The target is a Nudix hydrolase domain-containing protein from unclassified Candidatus Omnitrophota.

Target sequence: MKRLRTTQVSAGGVVFKRHDSIITVCLVGRRRQDDLIWCLPKGHVEKGEKFADAALREVREETGISGSLLGPINKIGYQFYDAEIKKTVSKTVHFFLIRYLRGNLDDHDDEVECARWFSISEALERAEYKGEREVLKQALARLTALR

Starting minibinder: MKIIEKPNYVIFEMDDGRVVIVPTTGNGDPEFPKDLPGDKDYPIIKMSPDSTLEEQKKEVLEYLQ

The predicted pose of the binder on its target:
Amino acid sequence: MKRLRTTQVSAGGVVFKRHDSIITVCLVGRRRQDDLIWCLPKGHVEKGEKFADAALREVREETGISGSLLGPINKIGYQFYDAEIKKTVSKTVHFFLIRYLRGNLDDHDDEVECARWFSISEALERAEYKGEREVLKQALARLTALR
Amino acid sequence: MKIIEKPNYVIFEMDDGRVVIVPTTGNGDPEFPKDLPGDKDYPIIKMSPDSTLEEQKKEVLEYLQ
């Protein structure tokens, strides 16, 4: 059966800081009914916007953090059929490694319930989505290789 | 067909082995459910947050024809 399709592209980041050899990363909490779901900050790429610029913007909007881009980590792709609109939705999320420069997580926006720093070990346990856990593992490997 | 209800999604398993996933919280993220077995790329049908199991079953059957 042929179905109409639409494509959505998002970008986000693993924002890290390093203190005394401890790597911490930022996760955002999103309310899901009675559950708090931890995930990486991410959002839609705007028309004409580079993926890296979108990642920095979405991190700033969702977490209050400004950071400097170190480069791409990976992209995650998935699709689903949306029964309300009768279309197959294809989503791609491009994740970037971002070094913390400034900002306070208390300045997160209303799209997320909370934003917190976790050790990267705790982030791997807390992250809801399998693909985002894989992105976190890749970030850790890259950060370990830099030192 | 077999219907397996989980806290955040329902698994519909056809007699021929095809599997379809319907997220059930309406605010559930359909992209990467934590509890899905393996790395299988099952079709996901996103439905209204107030959909019933019967509506989900009907949509799954229509999706698969």

Every structure and every verdict on binding here is computed, not measured.

## Mutant 1: Q65->S

What does Q65->S do to the starting design, which serves as the current lead? Q65 ends the binder chain and has no lasting contact with the target.

Result: Predicted binding is essentially unchanged, so the lead stays. S65 is just as detached, which probably explains the tolerance, although a few contacts shift elsewhere.

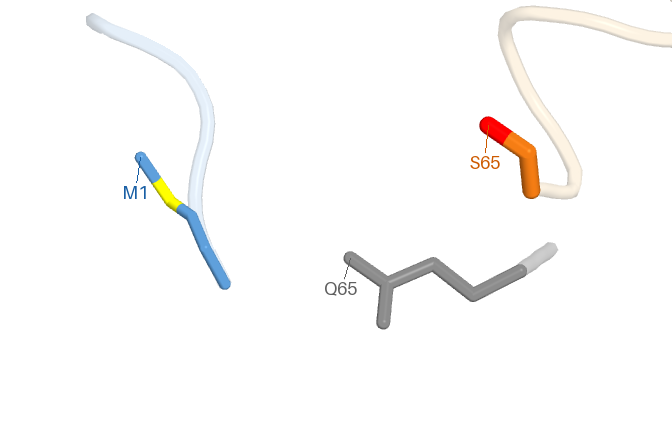
Q65->S near target M1, with the old side chain in gray, the new one in orange and target residues in blue. Dashes in these pictures mark polar contacts in a single prediction; only those that persist from model to model count as bonds in the text.

## Mutant 2: G28->P/G38->D

How does the binder respond to G28->P/G38->D, which replaces two loop glycines? G28 grazes target R32, and the backbone of G38 hydrogen bonds to target K130.

Result: The pair is predicted to be neutral and is not kept. P28 makes no steady contact, while D38 forms a salt bridge with target K130, perhaps merely trading one polar link for another.

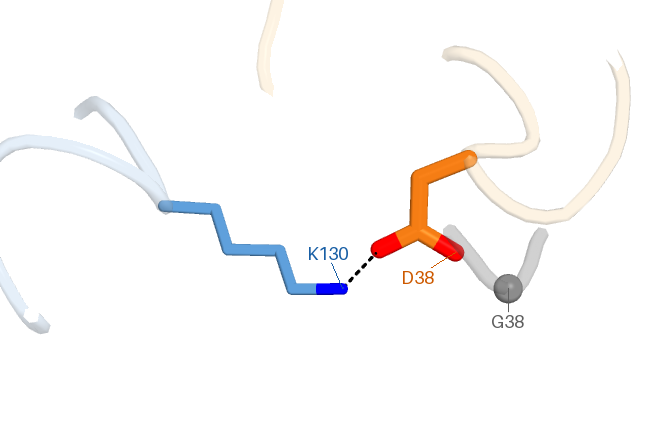
G38->D beside target K130.

## Mutant 3: D29->T/E31->M

What if D29->T/E31->M removes two acids from one binder loop? D29 rests against target Y129, while E31 lies on target Y78, near the like charge of target E132.

Result: The substitutions are predicted to be harmless, with no gain to carry forward. T29 packs against target Y78 and hydrogen bonds to target K91, and M31 takes over target Y129. The two positions largely swap tyrosines, which may explain the even outcome.

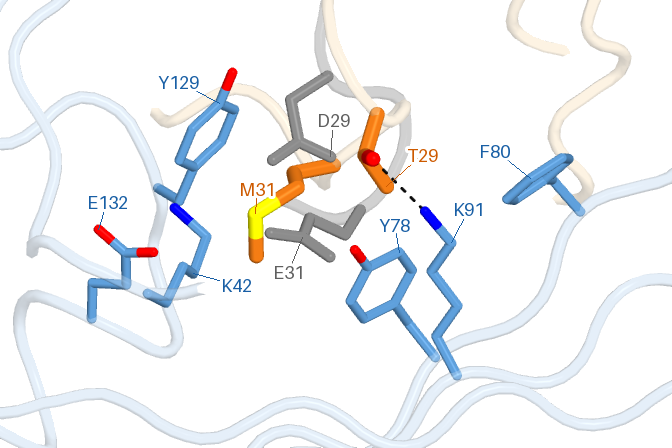
D29->T/E31->M among target Y78, K91, Y129 and E132, with the old binder laid onto the new pose.

## Mutant 4: D29->Y/F32->I

What comes of D29->Y/F32->I, which adds one ring to the loop and removes another? D29 contacts target Y129, and F32 only brushes target E128 and Y129.

Result: Predicted binding is about the same, and the lead stands. Y29 hardly reaches target Y78 and K91, so its ring appears to add little. I32 pairs its backbone with that of target K130, and binder K46 gains a salt bridge to target D82.

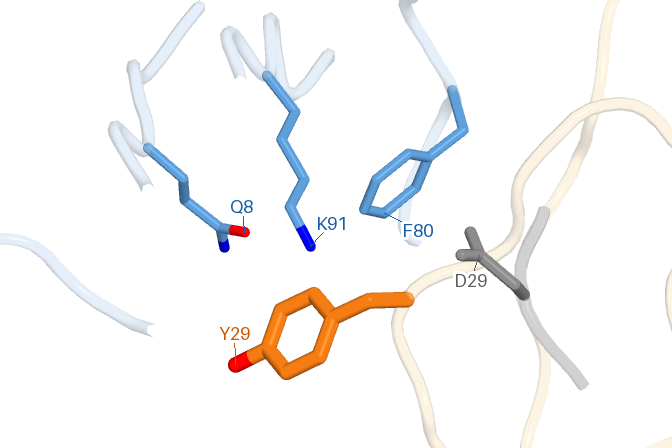
D29->Y near target Q8, F80 and K91, with the old binder laid onto the new pose.

## Mutant 5: P30->I/S48->R

How do the longer side chains of P30->I/S48->R fare? Binder P30 sits against target F80, while S48 has no regular partner.

Result: This mutant is predicted to be neutral and is set aside. I30 keeps the contact with target F80 and adds a backbone hydrogen bond to target Y78, while R48 reaches target E84. Either nonpolar residue at position 30 seems able to cover the ring, and the added contacts bring no clear advantage.

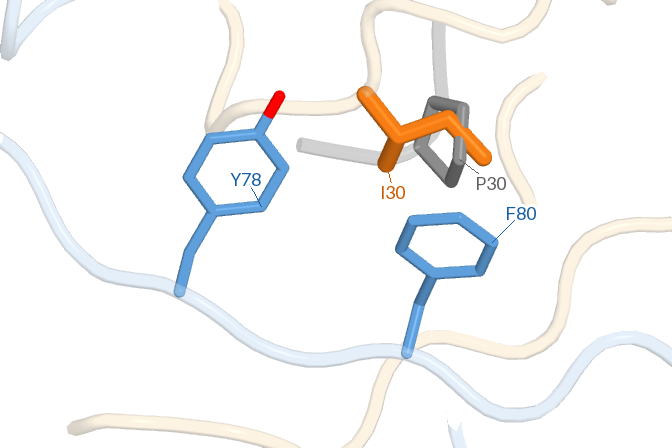
P30->I beside target Y78 and F80.

## Mutant 6: D29->W/K46->M

What happens when D29->W/K46->M swaps two charges for hydrophobic groups? D29 touches target Y129. K46 lies against target F80 and forms backbone hydrogen bonds with target Y81 and A83.

Result: The pair is predicted to weaken binding greatly and is dropped. No reliable complex emerges, so there are no new contacts to read. Tryptophan may be too large where threonine and tyrosine were tolerated, or lysine may matter at 46, but the two effects cannot be separated.

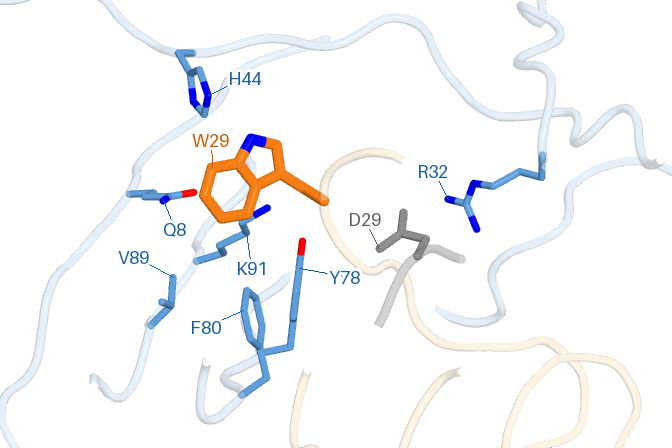
D29->W near target R32, Y78, F80 and K91, with the mutant laid onto the lead's pose.

## Mutant 7: E31->Q

What is the effect of E31->Q, which turns an acid into an amide? Binder E31 leans on target Y78, with target E132 close by.

Result: The substitution is predicted to be beneficial, and this mutant becomes the current lead. Q31 packs against target Y78, Y129 and E132 and hydrogen bonds to E132. Binder D29 gains a salt bridge with target K42, though it now lies near target E132, and binder F32 pairs backbones with target K130.

Glutamine probably succeeds by keeping glutamate's shape while replacing repulsion with a hydrogen bond. Methionine, tried alongside D29->T, also removed the charge but could not donate that bond.

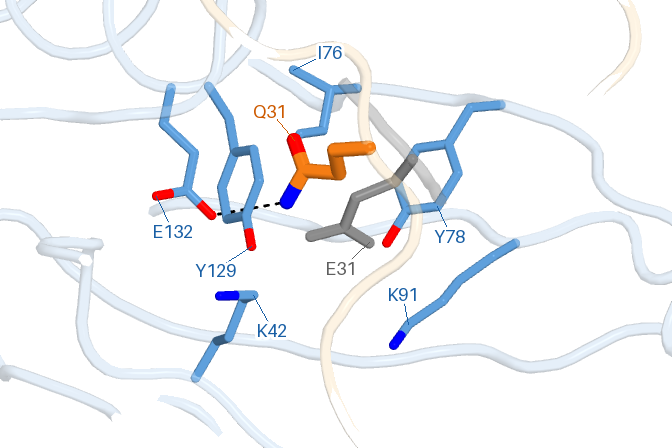
E31->Q among target K42, Y78, Y129 and E132.

## Mutant 8: N8->F/M47->G

How does N8->F/M47->G affect the new lead? Both binder loop residues touch the target lightly, N8 at R32, I37 and E128, and M47 at A83.

Result: The mutant is predicted to be strongly deleterious, lacks a dependable docked structure and is discarded. Such faint contacts do not explain the loss. Position 8 may need its amide, or glycine may loosen the segment beside binder K46.

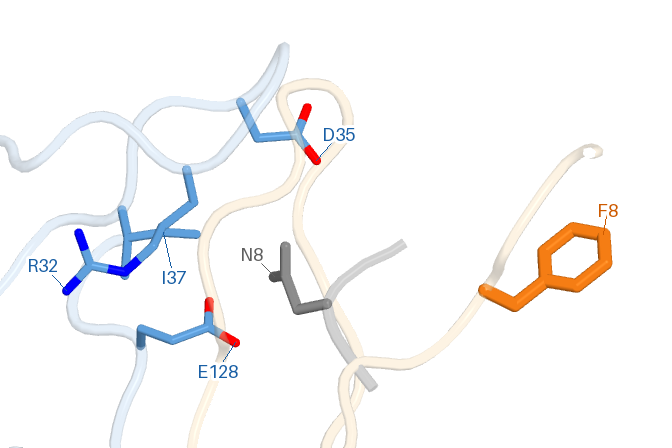
N8->F near target R32, D35, I37 and E128, with the mutant laid onto the lead's pose.

## Mutant 9: D29->V/P30->V

What do two valines, D29->V/P30->V, do to the loop? In the current lead, D29 has a salt bridge to target K42, hydrogen bonds to target Y78 and touches target Y129, with target E132 nearby. P30 covers target Y78 and F80.

Result: Predicted binding is sharply reduced, with no trustworthy pose, and the lead is retained. Valine cannot make the polar bonds of D29 or restrain the backbone as proline does. Each position accepted other residues earlier, so the cause may be this combination or its new surroundings.

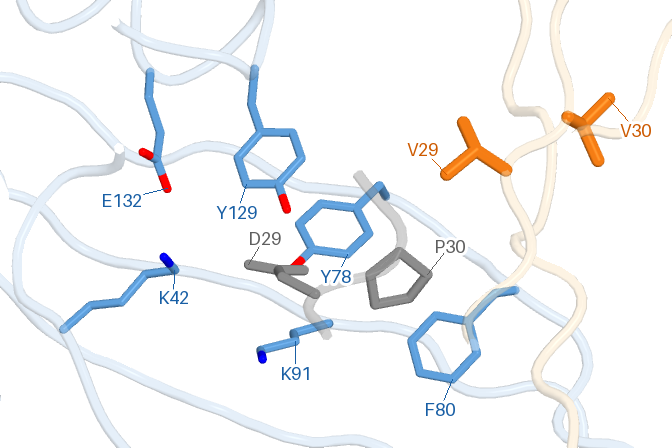
D29->V/P30->V near target K42, Y78, F80 and Y129, with the mutant laid onto the lead's pose.

## Mutant 10: N8->Y

What does N8->Y do alone? The binder's asparagine skims target R32, I37 and E128.

Result: This single substitution is predicted to be very harmful and is not adopted. The binder no longer docks convincingly, and this time position 8 is responsible. With the phenylalanine mutant, this suggests that a ring suits the site poorly, whether through crowding or loss of the amide.

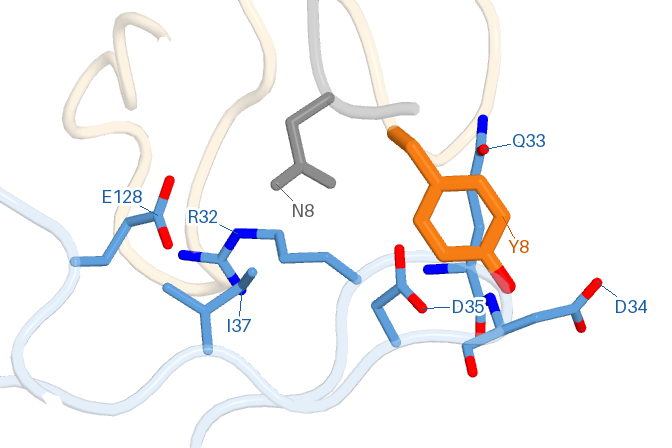
N8->Y near target R32, D35, I37 and E128, with the mutant laid onto the lead's pose.

## Mutant 11: N8->S/I45->V

What about the smaller side chains of N8->S/I45->V? Binder N8 lies at the edge of target R32, I37 and E128, and binder I45 packs against target Y81.

Result: A large drop in binding is predicted, the placement is uncertain, and the lead stays. Bulk cannot be the problem here. Asparagine may be specifically needed, which would fit all three replacements, although valine could also cover target Y81 too thinly.

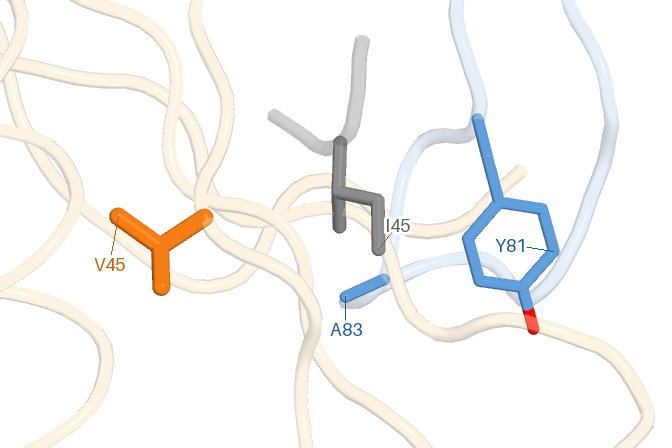
I45->V beside target Y81 and A83, with the mutant laid onto the lead's pose.

## Mutant 12: Y63->E

How does Y63->E in the binder's helix play out? Y63 packs against target R3 and Y81, and its backbone hydrogen bonds to R3.

Result: The substitution is predicted to weaken binding severely, leaves no credible complex and is rejected. Glutamate could in principle pair with arginine, but it lacks a broad, flat surface. The ring's packing probably matters more here than complementary charge.

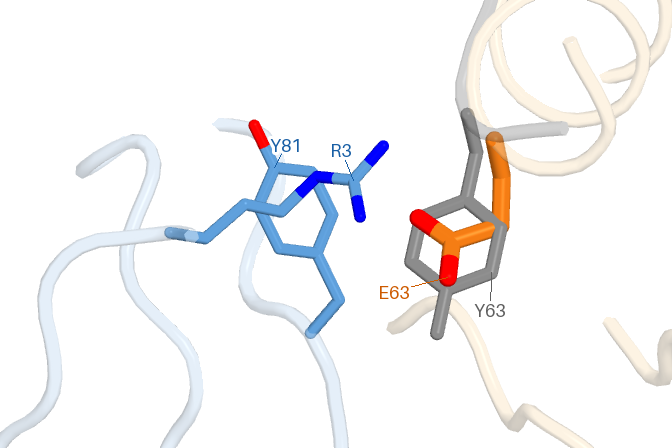
Y63->E beside target R3 and Y81, with the mutant laid onto the lead's pose.

## Mutant 13: K34->L/Y63->K

What follows from K34->L/Y63->K? Binder K34 hydrogen bonds to the backbone of target E125, pairs backbones with target E128, and lies against E128 and the like-charged target R133. Y63 rests on target R3 and Y81.

Result: The pair is predicted to be highly deleterious and is left behind, again without a reliable pose. Leucine removes a charge repulsion but also a hydrogen-bonding side chain. Losing the ring at 63 may be enough, as it was with glutamate, so the role of position 34 remains open.

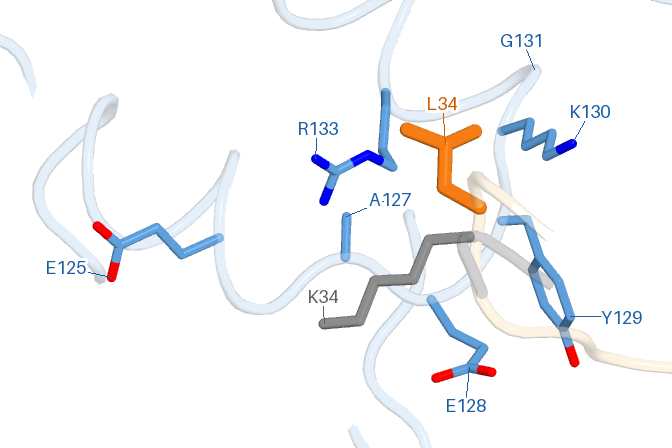
K34->L near target E125, E128 and R133, with the mutant laid onto the lead's pose.

## Mutant 14: I44->E/E62->D

What is the outcome of I44->E/E62->D? Binder I44 lies on target F80 and pairs backbones with target Y81, while E62 in the helix only grazes target R3.

Result: Predicted binding is greatly reduced, no clear pose is found, and the lead holds. Pressing a carboxylate against a nonpolar ring is the likelier cause, though the shorter acid at 62 may contribute.

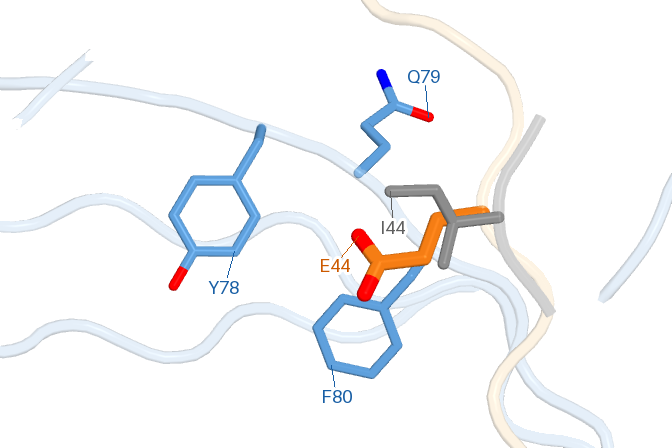
I44->E beside target Y78, Q79 and F80, with the mutant laid onto the lead's pose.

## Mutant 15: N27->D/F32->Y

What do the close analogues in N27->D/F32->Y change? Binder N27 brushes target R32, and binder F32 shares a backbone hydrogen bond with target K130.

Result: The pair is predicted to strengthen binding, and both substitutions enter the current lead. D27 contacts target R30 and hydrogen bonds to target Y129, while Y32 keeps the backbone bond. Salt bridges appear from binder D29 to target K91 and from binder K46 to target D82, although some packing is lost. An acid plausibly suits this arginine-rich patch, but neither substitution is tested alone.

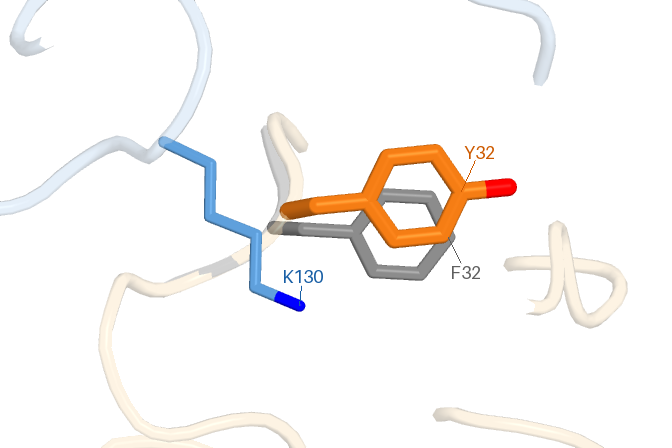
F32->Y beside target K130.

## Mutant 16: G28->P

What does G28->P do by itself in this background? Binder G28 now has no consistent contact with the target.

Result: Proline is predicted to be helpful and joins the lead. It only skims target R32 and F80, but neighbouring binder D29 settles against target Y78 and K91, leaving target K42 and the repulsive E132. Binder D27 loses its contact with target R30, while binder E59 forms a salt bridge with target K86.

Proline probably stiffens the loop in a useful shape. It was neutral alongside G38->D in the starting design, so its value seems to depend on context.

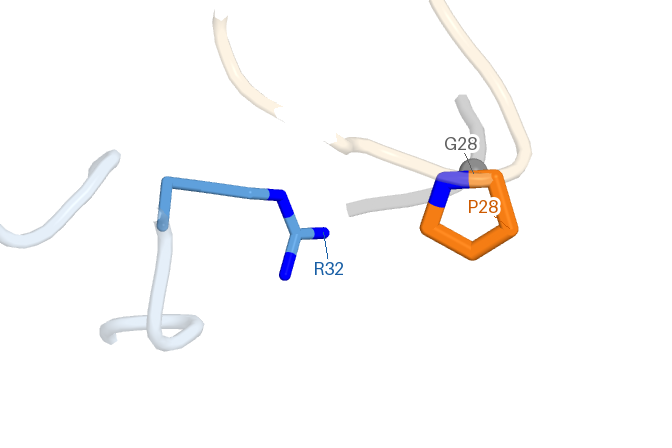
G28->P near target R32.

## Mutant 17: L36->A/D50->S

What happens when L36->A/D50->S trims two binder loop residues? Neither has a steady contact with the target.

Result: Predicted binding is improved, and this mutant becomes the current lead. A36 and S50 also stay clear of the target, so contacts do not explain the gain. An indirect effect on the binder's shape or charge is possible.

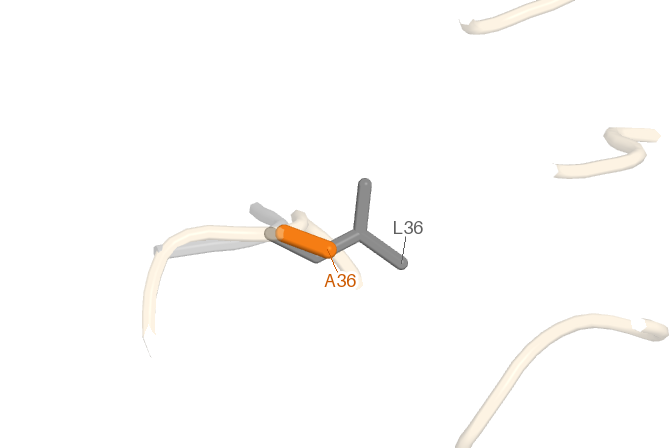
L36->A, with no target residue near enough to be drawn.

## Mutant 18: G38->Y

How does the lead respond to G38->Y? This binder loop glycine now only just reaches target K130.

Result: The substitution is predicted to be very harmful and is not kept. Y38 finds no stable partner, and distant contacts disappear: binder N8 with target E128, binder T25 with target I37, and binder Q31 with target E132. Aspartate was tolerated here in an earlier pair, so glycine may not be essential, but a bulky ring may displace the loop.

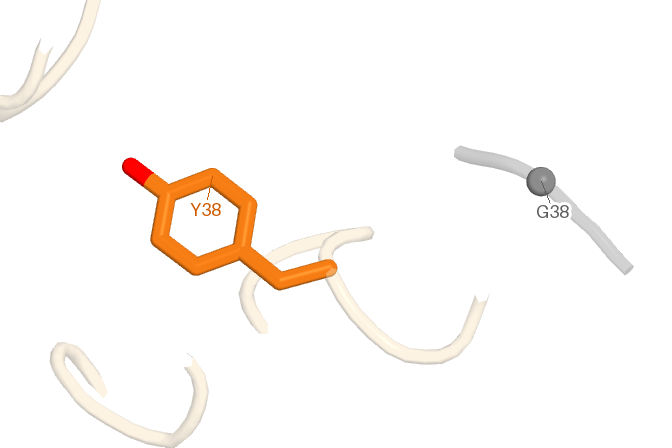
G38->Y, with the old binder laid onto the new pose and no target residue near enough to be drawn.

## What the target wants

The best design is mutant 17, which carries N27->D/G28->P/E31->Q/F32->Y/L36->A/D50->S and is predicted to bind far better than the start.

Final sequence: MKIIEKPNYVIFEMDDGRVVIVPTTGDPDPQYPKDAPGDKDYPIIKMSPSSTLEEQKKEVLEYLQ

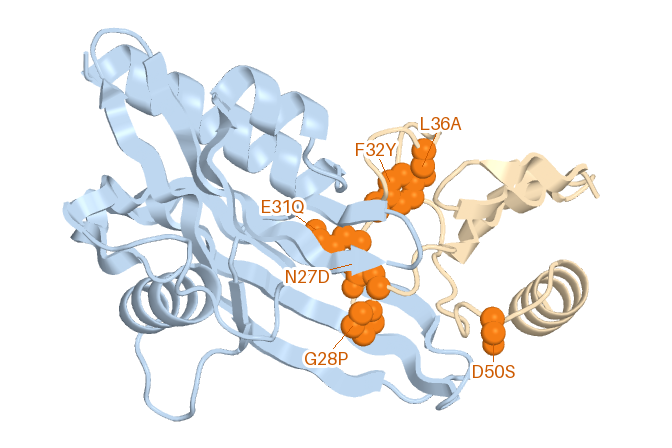
The final complex, with the target in pale blue, the binder in pale orange and side chains that differ from the start as orange spheres.

The predictions favor a binder loop, residues 27 to 34, that matches a mix of charges and aromatic rings. Acids at binder positions 27 and 29 pair with target R32 and K91, and a neutral amide at 31 bonds to target E132 while packing against target Y78 and Y129. Proline suits binder position 28, and a nonpolar residue at 30 covers target F80. Binder Y32 and K34 hold the backbone of target K130 and E128, with binder D41 adding a salt bridge to K130.

A second modelled patch relies on backbone pairing from binder I44 and K46 to target Y81 and A83. It appears to want a hydrophobic side chain at binder position 44, against target F80, and a ring at 63, against target R3 and Y81. Salt bridges from binder K46 to target D82 and from binder E59 to target K86 complete it.

The predictions also favor keeping binder N8, which ends up hydrogen bonded to target E128. They argue against an acid at binder position 31, tyrosine at 8 or 38, and a charged residue at 63. Charge at 44, and tryptophan or valine at 29, are also suspect, though each was tried only as part of a pair.